Interviewer: The target is subunit A2 of the chloroplast ferredoxin-thioredoxin reductase of Arabidopsis thaliana: CDIAVKSAASVDADADLSSSTSLETEEDEKAKEKIGARVRVTVPLKVYHVVRVPEVELMGMEGFIKDYVVLWKGKKISANLPFKVQFVKEIEGRGPVKFFTHLKEDEFELIDP

The starting binder is an antibody Fv, numbered sequentially along each chain: VH: QVQLQESGPGLVKPSETLSLTCTVSGFTVSDYSWHWVRQAPGKGLEWLGVINPGGSTNYNTPFTSRLTISVDTSKNQFSLKLSSVTAADTAVYYCARKKKLALAHWGQGTLVTVSS VL: EIVLTQSPDFQSVTPKEKVTITCRASQSVDNYLHWYQQKPDQSPKLLIKHATTLQSGIPSRFSGSGSGTDFTLTINSLEAEDAATYYCQQSDDFLWTFGQGTKLEIK

Here is the predicted structure of the unmutated complex.
């Protein structure tokens, strides 16, 4: 779950934007620039949480990075899979279905123009 | 903080190409995502598109055939070209930088008028 | 395309009153909804990102709430300098869109 749990009026919500924290590295800050980028999965991966689809093979699928998660309530977490990636799969009789999967950097490549 | 400054001709003739640059201070242009947004006089904001690190682009649907966003690393600039302009393209054009999925930093904007 | 519809289009408001502006999305945008303020002849300024996160340097009288399709920007105890046009923007989809804007004027 994303960590910005306070509703408005809290300046403390800006703490995750500071590059001065000892918990976030320059590499973490550069990784956040990939948020919003299109990606393609480059390794065999299967997921089972898509409604009405028992198994989805992700290899070769295109997705969209929605977040990069390495902190929880201001503390560094064990972030095996820090990239939150959105996928959309067309399902016959239902149309497009959106789902999320967390990936690590070596499981995808950014799509070139 | 990043500083963004739009520049280019304020007047463009119909059917020609609108060309703007955004000069970036404090950041290496190829390492970040850069956006263009425009606003016709008296109207709302309209997102045009983005260029990402590595050069990939994504353009708003009405502009896919006319819009090019590109980066010039030697000048630390990114640019917008919009071809075949009409009076409907008259607007203030903003360059902007995102944080996560919101536009946190904006240039001052430059008015481009399309007129004969 | 995800359409964002703001309400009201225009509101004339007395200082120190509470102001509520709404943004409705044509489909769920989860929490990928952001609010901007634009004063006359100025660039837009980001107020709130991800529905509820107040940006650094923005007065605490501003707050945001909502998720999915219905979102609200609230200004508690309006100040004269808050006269501006306010926009919502979604980034749930590849194609970013803005609401049509809500203009606030001071009585």
């Amino acid at each position: 779950c994303d960590i910005a749990v306070k509703s408005a009026a809290s300046v403390d919500a800006d703490a995750d934007l500071s590059s001065s924290t000892s918990l976030e590295t320059e590499e973490d800050e550069k990784a956040k620039e990939k948020i919003g980028a299109r990606v393609r999965v480059t390794v065999p991966l299967k997921v089972y949480h898509v409604v009405r689809v028992p198994e989805v093979e992700l290899m070769g699928m295109e997705g969209f990075i929605k977040d990069y998660v390495v902190l929880w309530k201001g503390k560094k977490i064990s972030a095996n899979l820090p990239f939150k990636v959105q996928f959309v799969k067309e399902i016959e009789g239902r149309g497009p279905v959106k789902f999320f999967t967390h990936l690590k950097e070596d499981e995808f490549e950014l799509i070139d123009p | 903080q990043v500083q963004l400054q739009e520049s280019g001709p304020g007047l463009v003739k119909p059917s020609e190409t609108l060309s703007l640059t955004c000069t970036v201070s404090g950041f290496t242009v190829s390492d970040y995502s850069w956006h263009w947004v425009r606003q016709a006089p008296g109207k709302g904001l309209e997102w045009l598109g983005v260029i990402n690190p590595g050069g990939s682009t994504n353009y708003n649907t009405p502009f896919t055939s006319r819009l090019t966003i590109s980066v010039d690393t030697s000048k630390n600039q990114f640019s917008l070209k919009l071809s075949s302009v009409t009076a409907a393209d008259t607007a203030v054009y903003y360059c902007a930088r995102k944080k996560k999925l919101a536009l946190a930093h904006w240039g001052q904007g430059t008015l481009v008028t399309v007129s004969s | 395309e995800i359409v964002l519809t703001q309400s009201p289009d225009f509101q004339s408001v007395t200082p120190k009153e509470k102001v509520t502006i709404t943004c409705r999305a044509s489909q769920s945008v989860d929490n990928y909804l952001h609010w901007y303020q634009q004063k006359p002849d100025q660039s837009p300024k980001l107020l709130i990102k991800h529905a509820t996160t107040l940006q650094s340097g923005i007065p605490s009288r501003f707050s945001g709430s909502g998720s999915g399709t219905d979102f609200t920007l609230t200004i508690n105890s309006l100040e004269a300098e808050d006269a501006a046009t306010y926009y919502c923007q979604q980034s749930d989809d590849f194609l970013w869109t803005f609401g049509q804007g809500t203009k606030l004027e001071i009585k």

What is the site like?

Designer: It joins a charged helical stretch, including target K30, K32 and E33, to the loop residue I35 and strands bearing R38, F64, K66 and D67. All structures and binding outcomes here are computed, and none has been measured.

Interviewer: Heavy K98 hydrogen-bonds to the backbone of target E33 and I35. Is heavy K98L affinity-enhancing, affinity-reducing or neutral?

Designer: Strongly affinity-reducing, by prediction, so the start remains the working design. No reliable pose emerges. Leucine's side chain cannot donate hydrogen bonds, which probably costs an anchor on the target backbone.

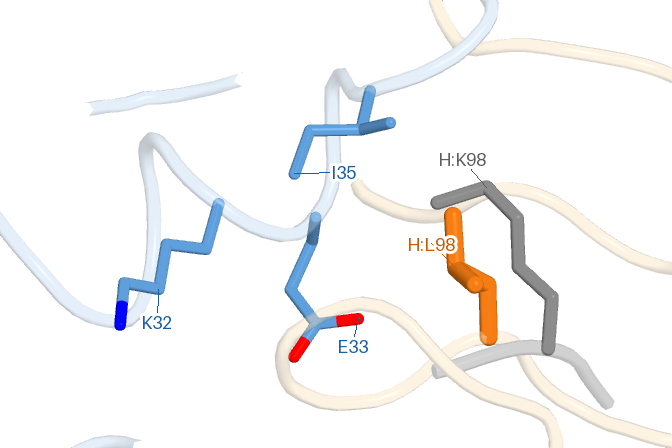
Heavy K98L, with the old side chain gray, the new one orange, and target K32, E33 and I35 blue. Throughout, dashed lines are the polar contacts of just the one model drawn; the text counts only contacts that most of the models share.

Interviewer: Light Y32 rests against target K66, while light Q55 has no steady contact. Which way does affinity move with light Y32W and Q55I?

Designer: Slightly downward in the model, so neither is kept. Tryptophan still meets target K66, but the pose shifts. Despite new packing elsewhere, heavy K100 loses its salt bridge to target D67, which may contribute.

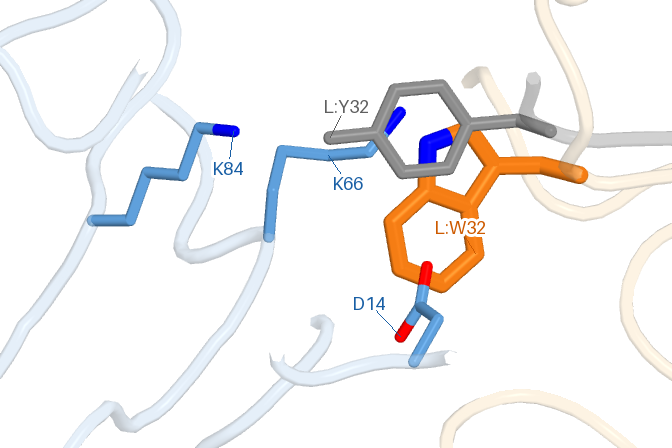
Light Y32W with target D14, K66 and K84.

Interviewer: Light N31 has no consistent partner on the target. Is light N31D an improvement?

Designer: No, it's predicted to be on par, and is left out. Aspartate finds no steady partner either, and some added heavy-chain packing brings no apparent benefit.

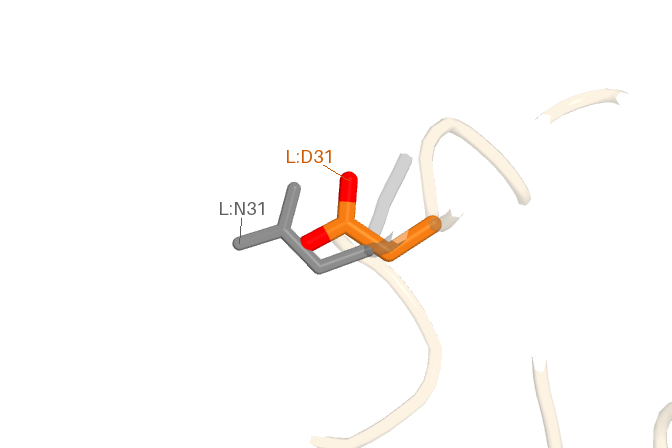
Light N31D, with no target residue near enough to draw.

Interviewer: Light D92 forms salt bridges with target K66 and K98, and its backbone hydrogen-bonds to that K66. Which binds more strongly, light D92Y or the working design?

Designer: The working design, by a wide predicted margin, so it stays. The mutant cannot be placed with confidence. A bulky, neutral ring probably cannot replace a negative charge between lysines.

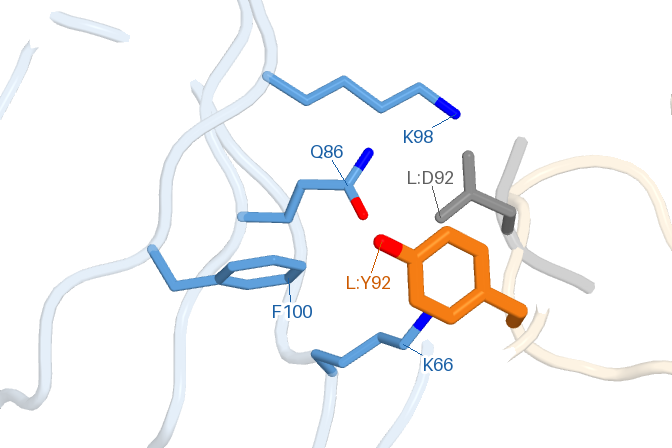
Light D92Y with target K66, Q86, K98 and F100.

Interviewer: Heavy Y32 lies against target E33, and light T53 makes no lasting contact. How would you categorise heavy Y32N with light T53V?

Designer: Affinity-neutral, as computed, and neither carries forward. Asparagine still meets target E33, and valine reaches target D14. The shifted pose adds contacts near the target's N-terminus, apparently without net gain.

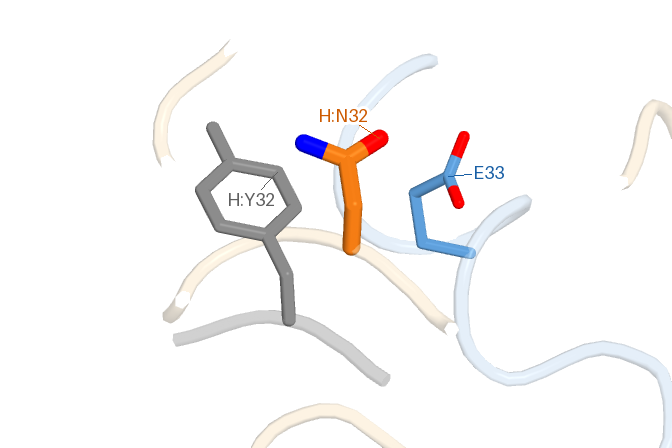
Heavy Y32N with target E33.

Interviewer: Heavy K100 touches target I35 and pairs with target D67, while light T52 has no regular contact. Where does affinity go with heavy K100Y and light T52S?

Designer: A little downward, the prediction says, so both are dropped. Tyrosine packs and hydrogen-bonds with target S18 and K32. As the pose shifts, heavy L101 leaves target K66 and light D30 loses its salt bridge to target K98, perhaps outweighing the gains.

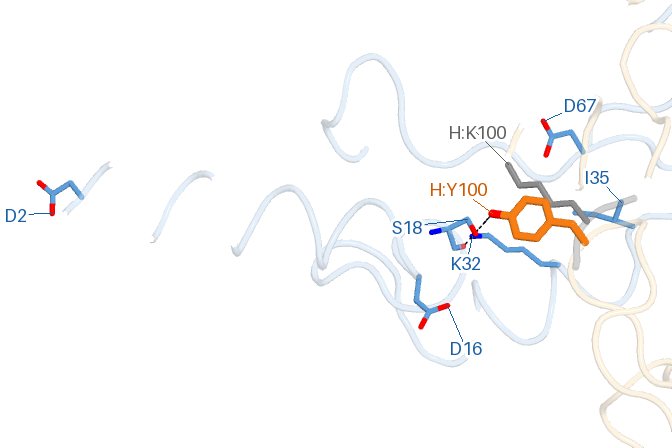
Heavy K100Y with target residues including S18, K32, I35 and D67.

Interviewer: Heavy R97 makes a salt bridge with target E33. Does heavy R97Y improve on the working design?

Designer: No, it's a predicted step backward, and arginine stays. There is no trustworthy pose to inspect, but removing the glutamate's positive partner is a plausible cause.

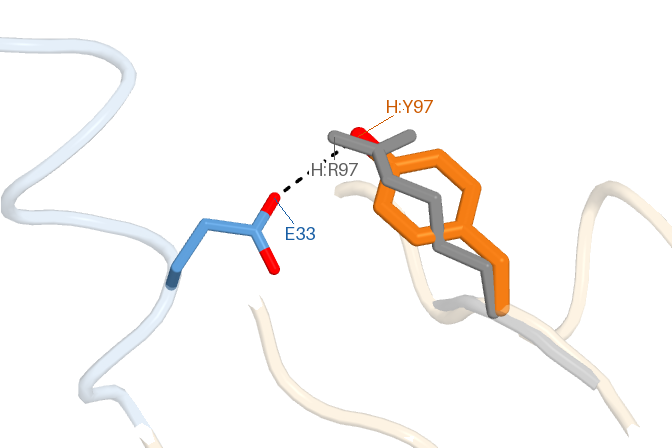
Heavy R97Y with target E33, the old binder overlaid on the new pose.

Interviewer: Heavy K100 still contacts target I35 and D67, and light F94 sits against target R38 and F64. How does heavy K100Y with light F94L rank against the working design?

Designer: The mutant appears stronger in the model and becomes the working design. Tyrosine lies along target K32 and I35 and hydrogen-bonds to D67, while leucine keeps target F64. The pose shifts, bringing heavy N52 onto target G36 and A37 but giving up hydrogen bonds to target E33. A ring tipped with a hydroxyl may suit this partly nonpolar, partly charged patch. Yet the same tyrosine fared slightly worse alongside light T52S, so context seems to matter, and neither edit earns sole credit.

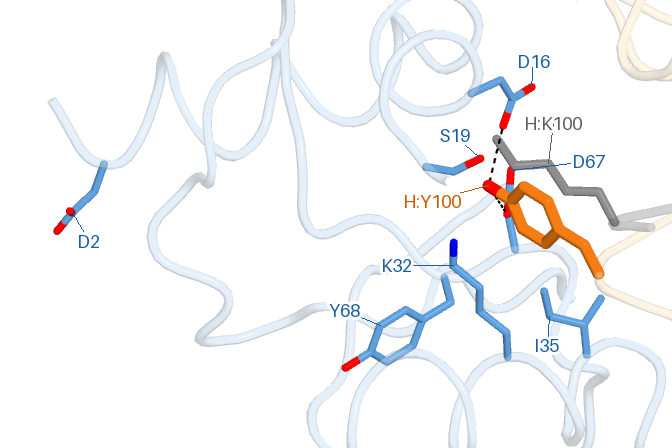
Heavy K100Y with target residues including K32, I35, D67 and Y68.

Interviewer: Heavy L101 now leans on target I35, and light L94 on target F64. Which category fits heavy L101N with the reversion light L94F?

Designer: Affinity-enhancing, by prediction, and both carry forward. In a shifted pose, asparagine only grazes target I35 and D67, and phenylalanine just brushes target F64. These contacts don't explain the gain, and the edits' effects can't be separated.

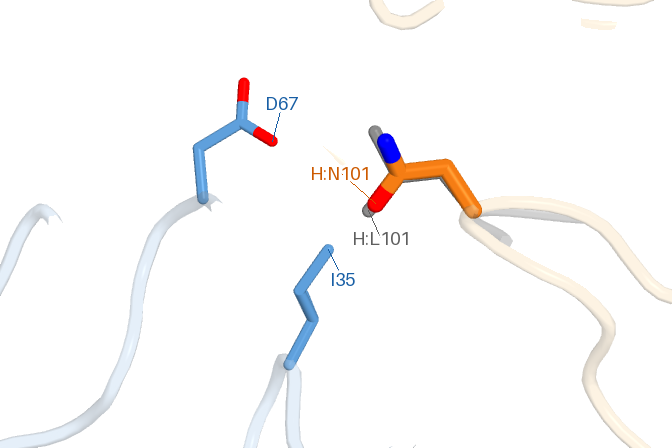
Heavy L101N with target I35 and D67, the old binder overlaid on the new pose.

Interviewer: From that faint contact with target F64, which direction does affinity take with light F94S?

Designer: Predicted affinity stays about where it is, and phenylalanine remains. Serine also skims target F64, while heavy R97 takes over from heavy K98 in pairing with target E33. The ring seems to contribute little in this setting.

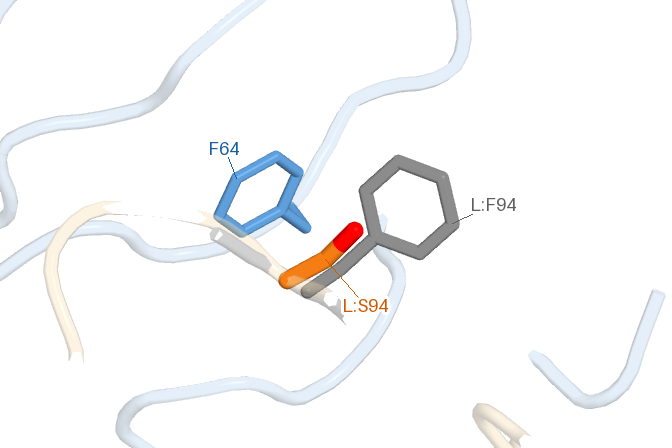
Light F94S with target F64.

Interviewer: Heavy S56 nestles against target R38 and hydrogen-bonds to its backbone. Is heavy S56I an improvement?

Designer: No, it's a large step backward in the prediction, so serine is retained. No dependable pose is found. Isoleucine removes the hydroxyl and adds branched bulk, either of which could disturb a close approach to the backbone.

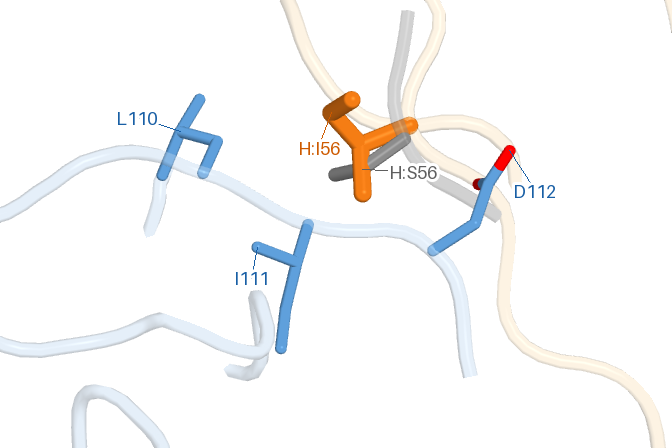
Heavy S56I with target L110, I111 and D112, the old binder overlaid on the new pose.

Interviewer: Heavy D31 scarcely reaches target E33, and heavy N101 lightly touches target I35 and D67. Which binds more strongly, heavy D31S with N101L, or the working design?

Designer: The working design is expected to bind far more strongly, and stands. Serine hardly meets target E33, and leucine presses against target I35 and K66 in a different pose. Leucine may favor a poorer arrangement, or the lost charge may matter near the lysine-rich helix.

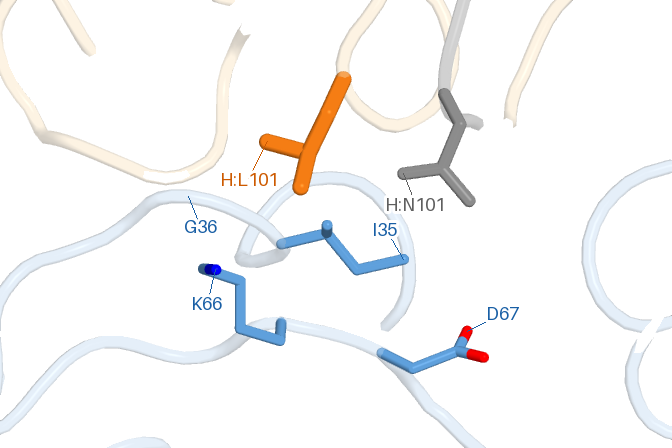
Heavy N101L with target I35, G36, K66 and D67.

Interviewer: Heavy G54 skims target L110, I111 and D112, and heavy K98 has a salt bridge to target E33. How do you categorise heavy G54I with K98H?

Designer: Sharply affinity-reducing, as modelled, and neither is adopted. The pose is uncertain. Histidine is shorter than lysine and mostly uncharged, while isoleucine could crowd or strain a glycine turn, so either might be responsible.

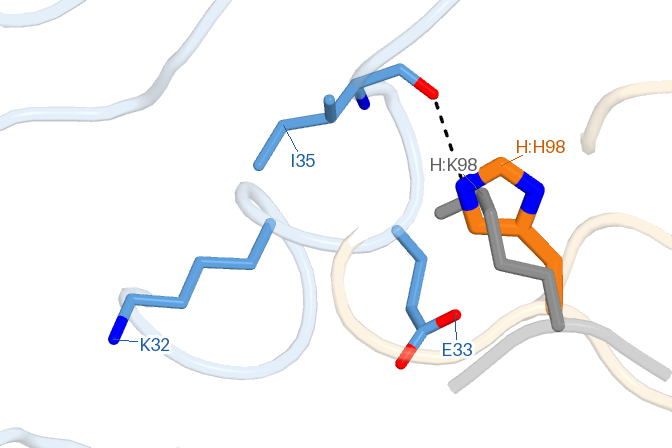
Heavy K98H with target K32, E33 and I35.

Interviewer: Heavy N52 contacts target G36 and A37, hydrogen-bonding to the glycine's backbone. Which way does affinity move with heavy N52F?

Designer: Slightly upward, by prediction, and the edit joins the working design. The ring spreads across target K34, G36 and A37, probably suiting the surface that glycine leaves open. With the pose shift, heavy D31 pairs with target K30 and heavy S33 hydrogen-bonds to target E33. Heavy S56 leaves target R38 and heavy K98 loses its salt bridge, which may limit the gain.

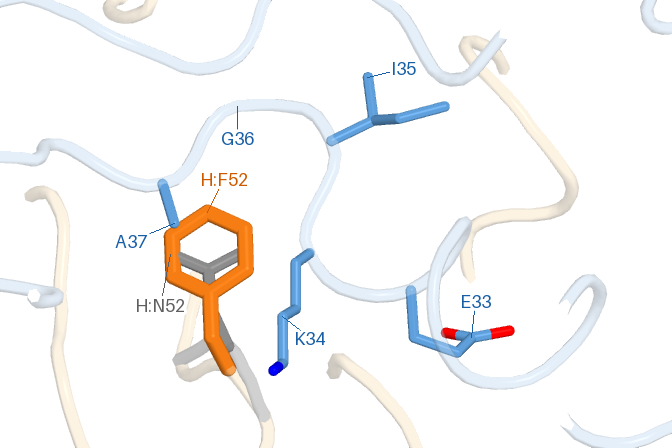
Heavy N52F with target E33 through A37, the old binder overlaid on the new pose.

Interviewer: Which design is best overall?

Designer: The one with heavy N52F, K100Y and L101N and the original light chain. It has a confidently modelled interface and is predicted to bind far better than the start: VH: QVQLQESGPGLVKPSETLSLTCTVSGFTVSDYSWHWVRQAPGKGLEWLGVIFPGGSTNYNTPFTSRLTISVDTSKNQFSLKLSSVTAADTAVYYCARKKYNALAHWGQGTLVTVSS VL: EIVLTQSPDFQSVTPKEKVTITCRASQSVDNYLHWYQQKPDQSPKLLIKHATTLQSGIPSRFSGSGSGTDFTLTINSLEAEDAATYYCQQSDDFLWTFGQGTKLEIK

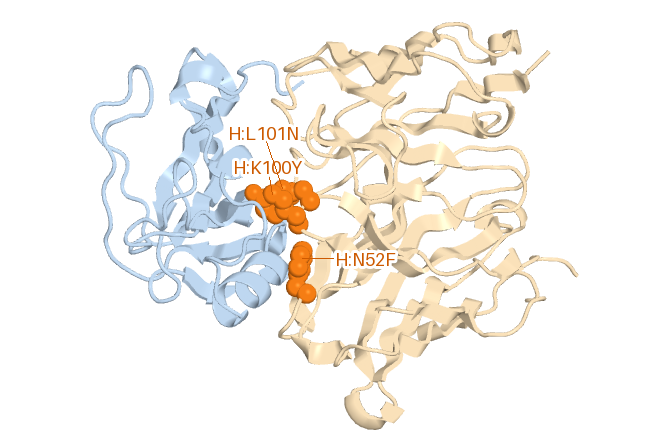
The final complex, with the target pale blue, the binder pale orange and side chains differing from the start as orange spheres.

Interviewer: What does this target want from a binder?

Designer: The predictions favor complementary charges and hydrogen bonds. Heavy R97 and S33 engage target E33, heavy K98 reaches the backbone of target K32, E33 and I35, and the acidic heavy D31 and light D92 meet target K30 and K66 respectively. Polar heavy T57 and N58 add hydrogen bonds around target G36, R38 and D112.

They also favor aromatic packing, with heavy F52 over target G36 and A37 and, depending on context, heavy Y100 along target K32 and I35. The rings at heavy Y32 and light F94 look more replaceable. Asparagine is favored over leucine at heavy 101, though only paired edits support that.

They argue against trading the charges at heavy R97, heavy K98 or light D92 for nonpolar or aromatic side chains, and against branched bulk at heavy S56. Extra contacts alone are no assurance of better predicted binding.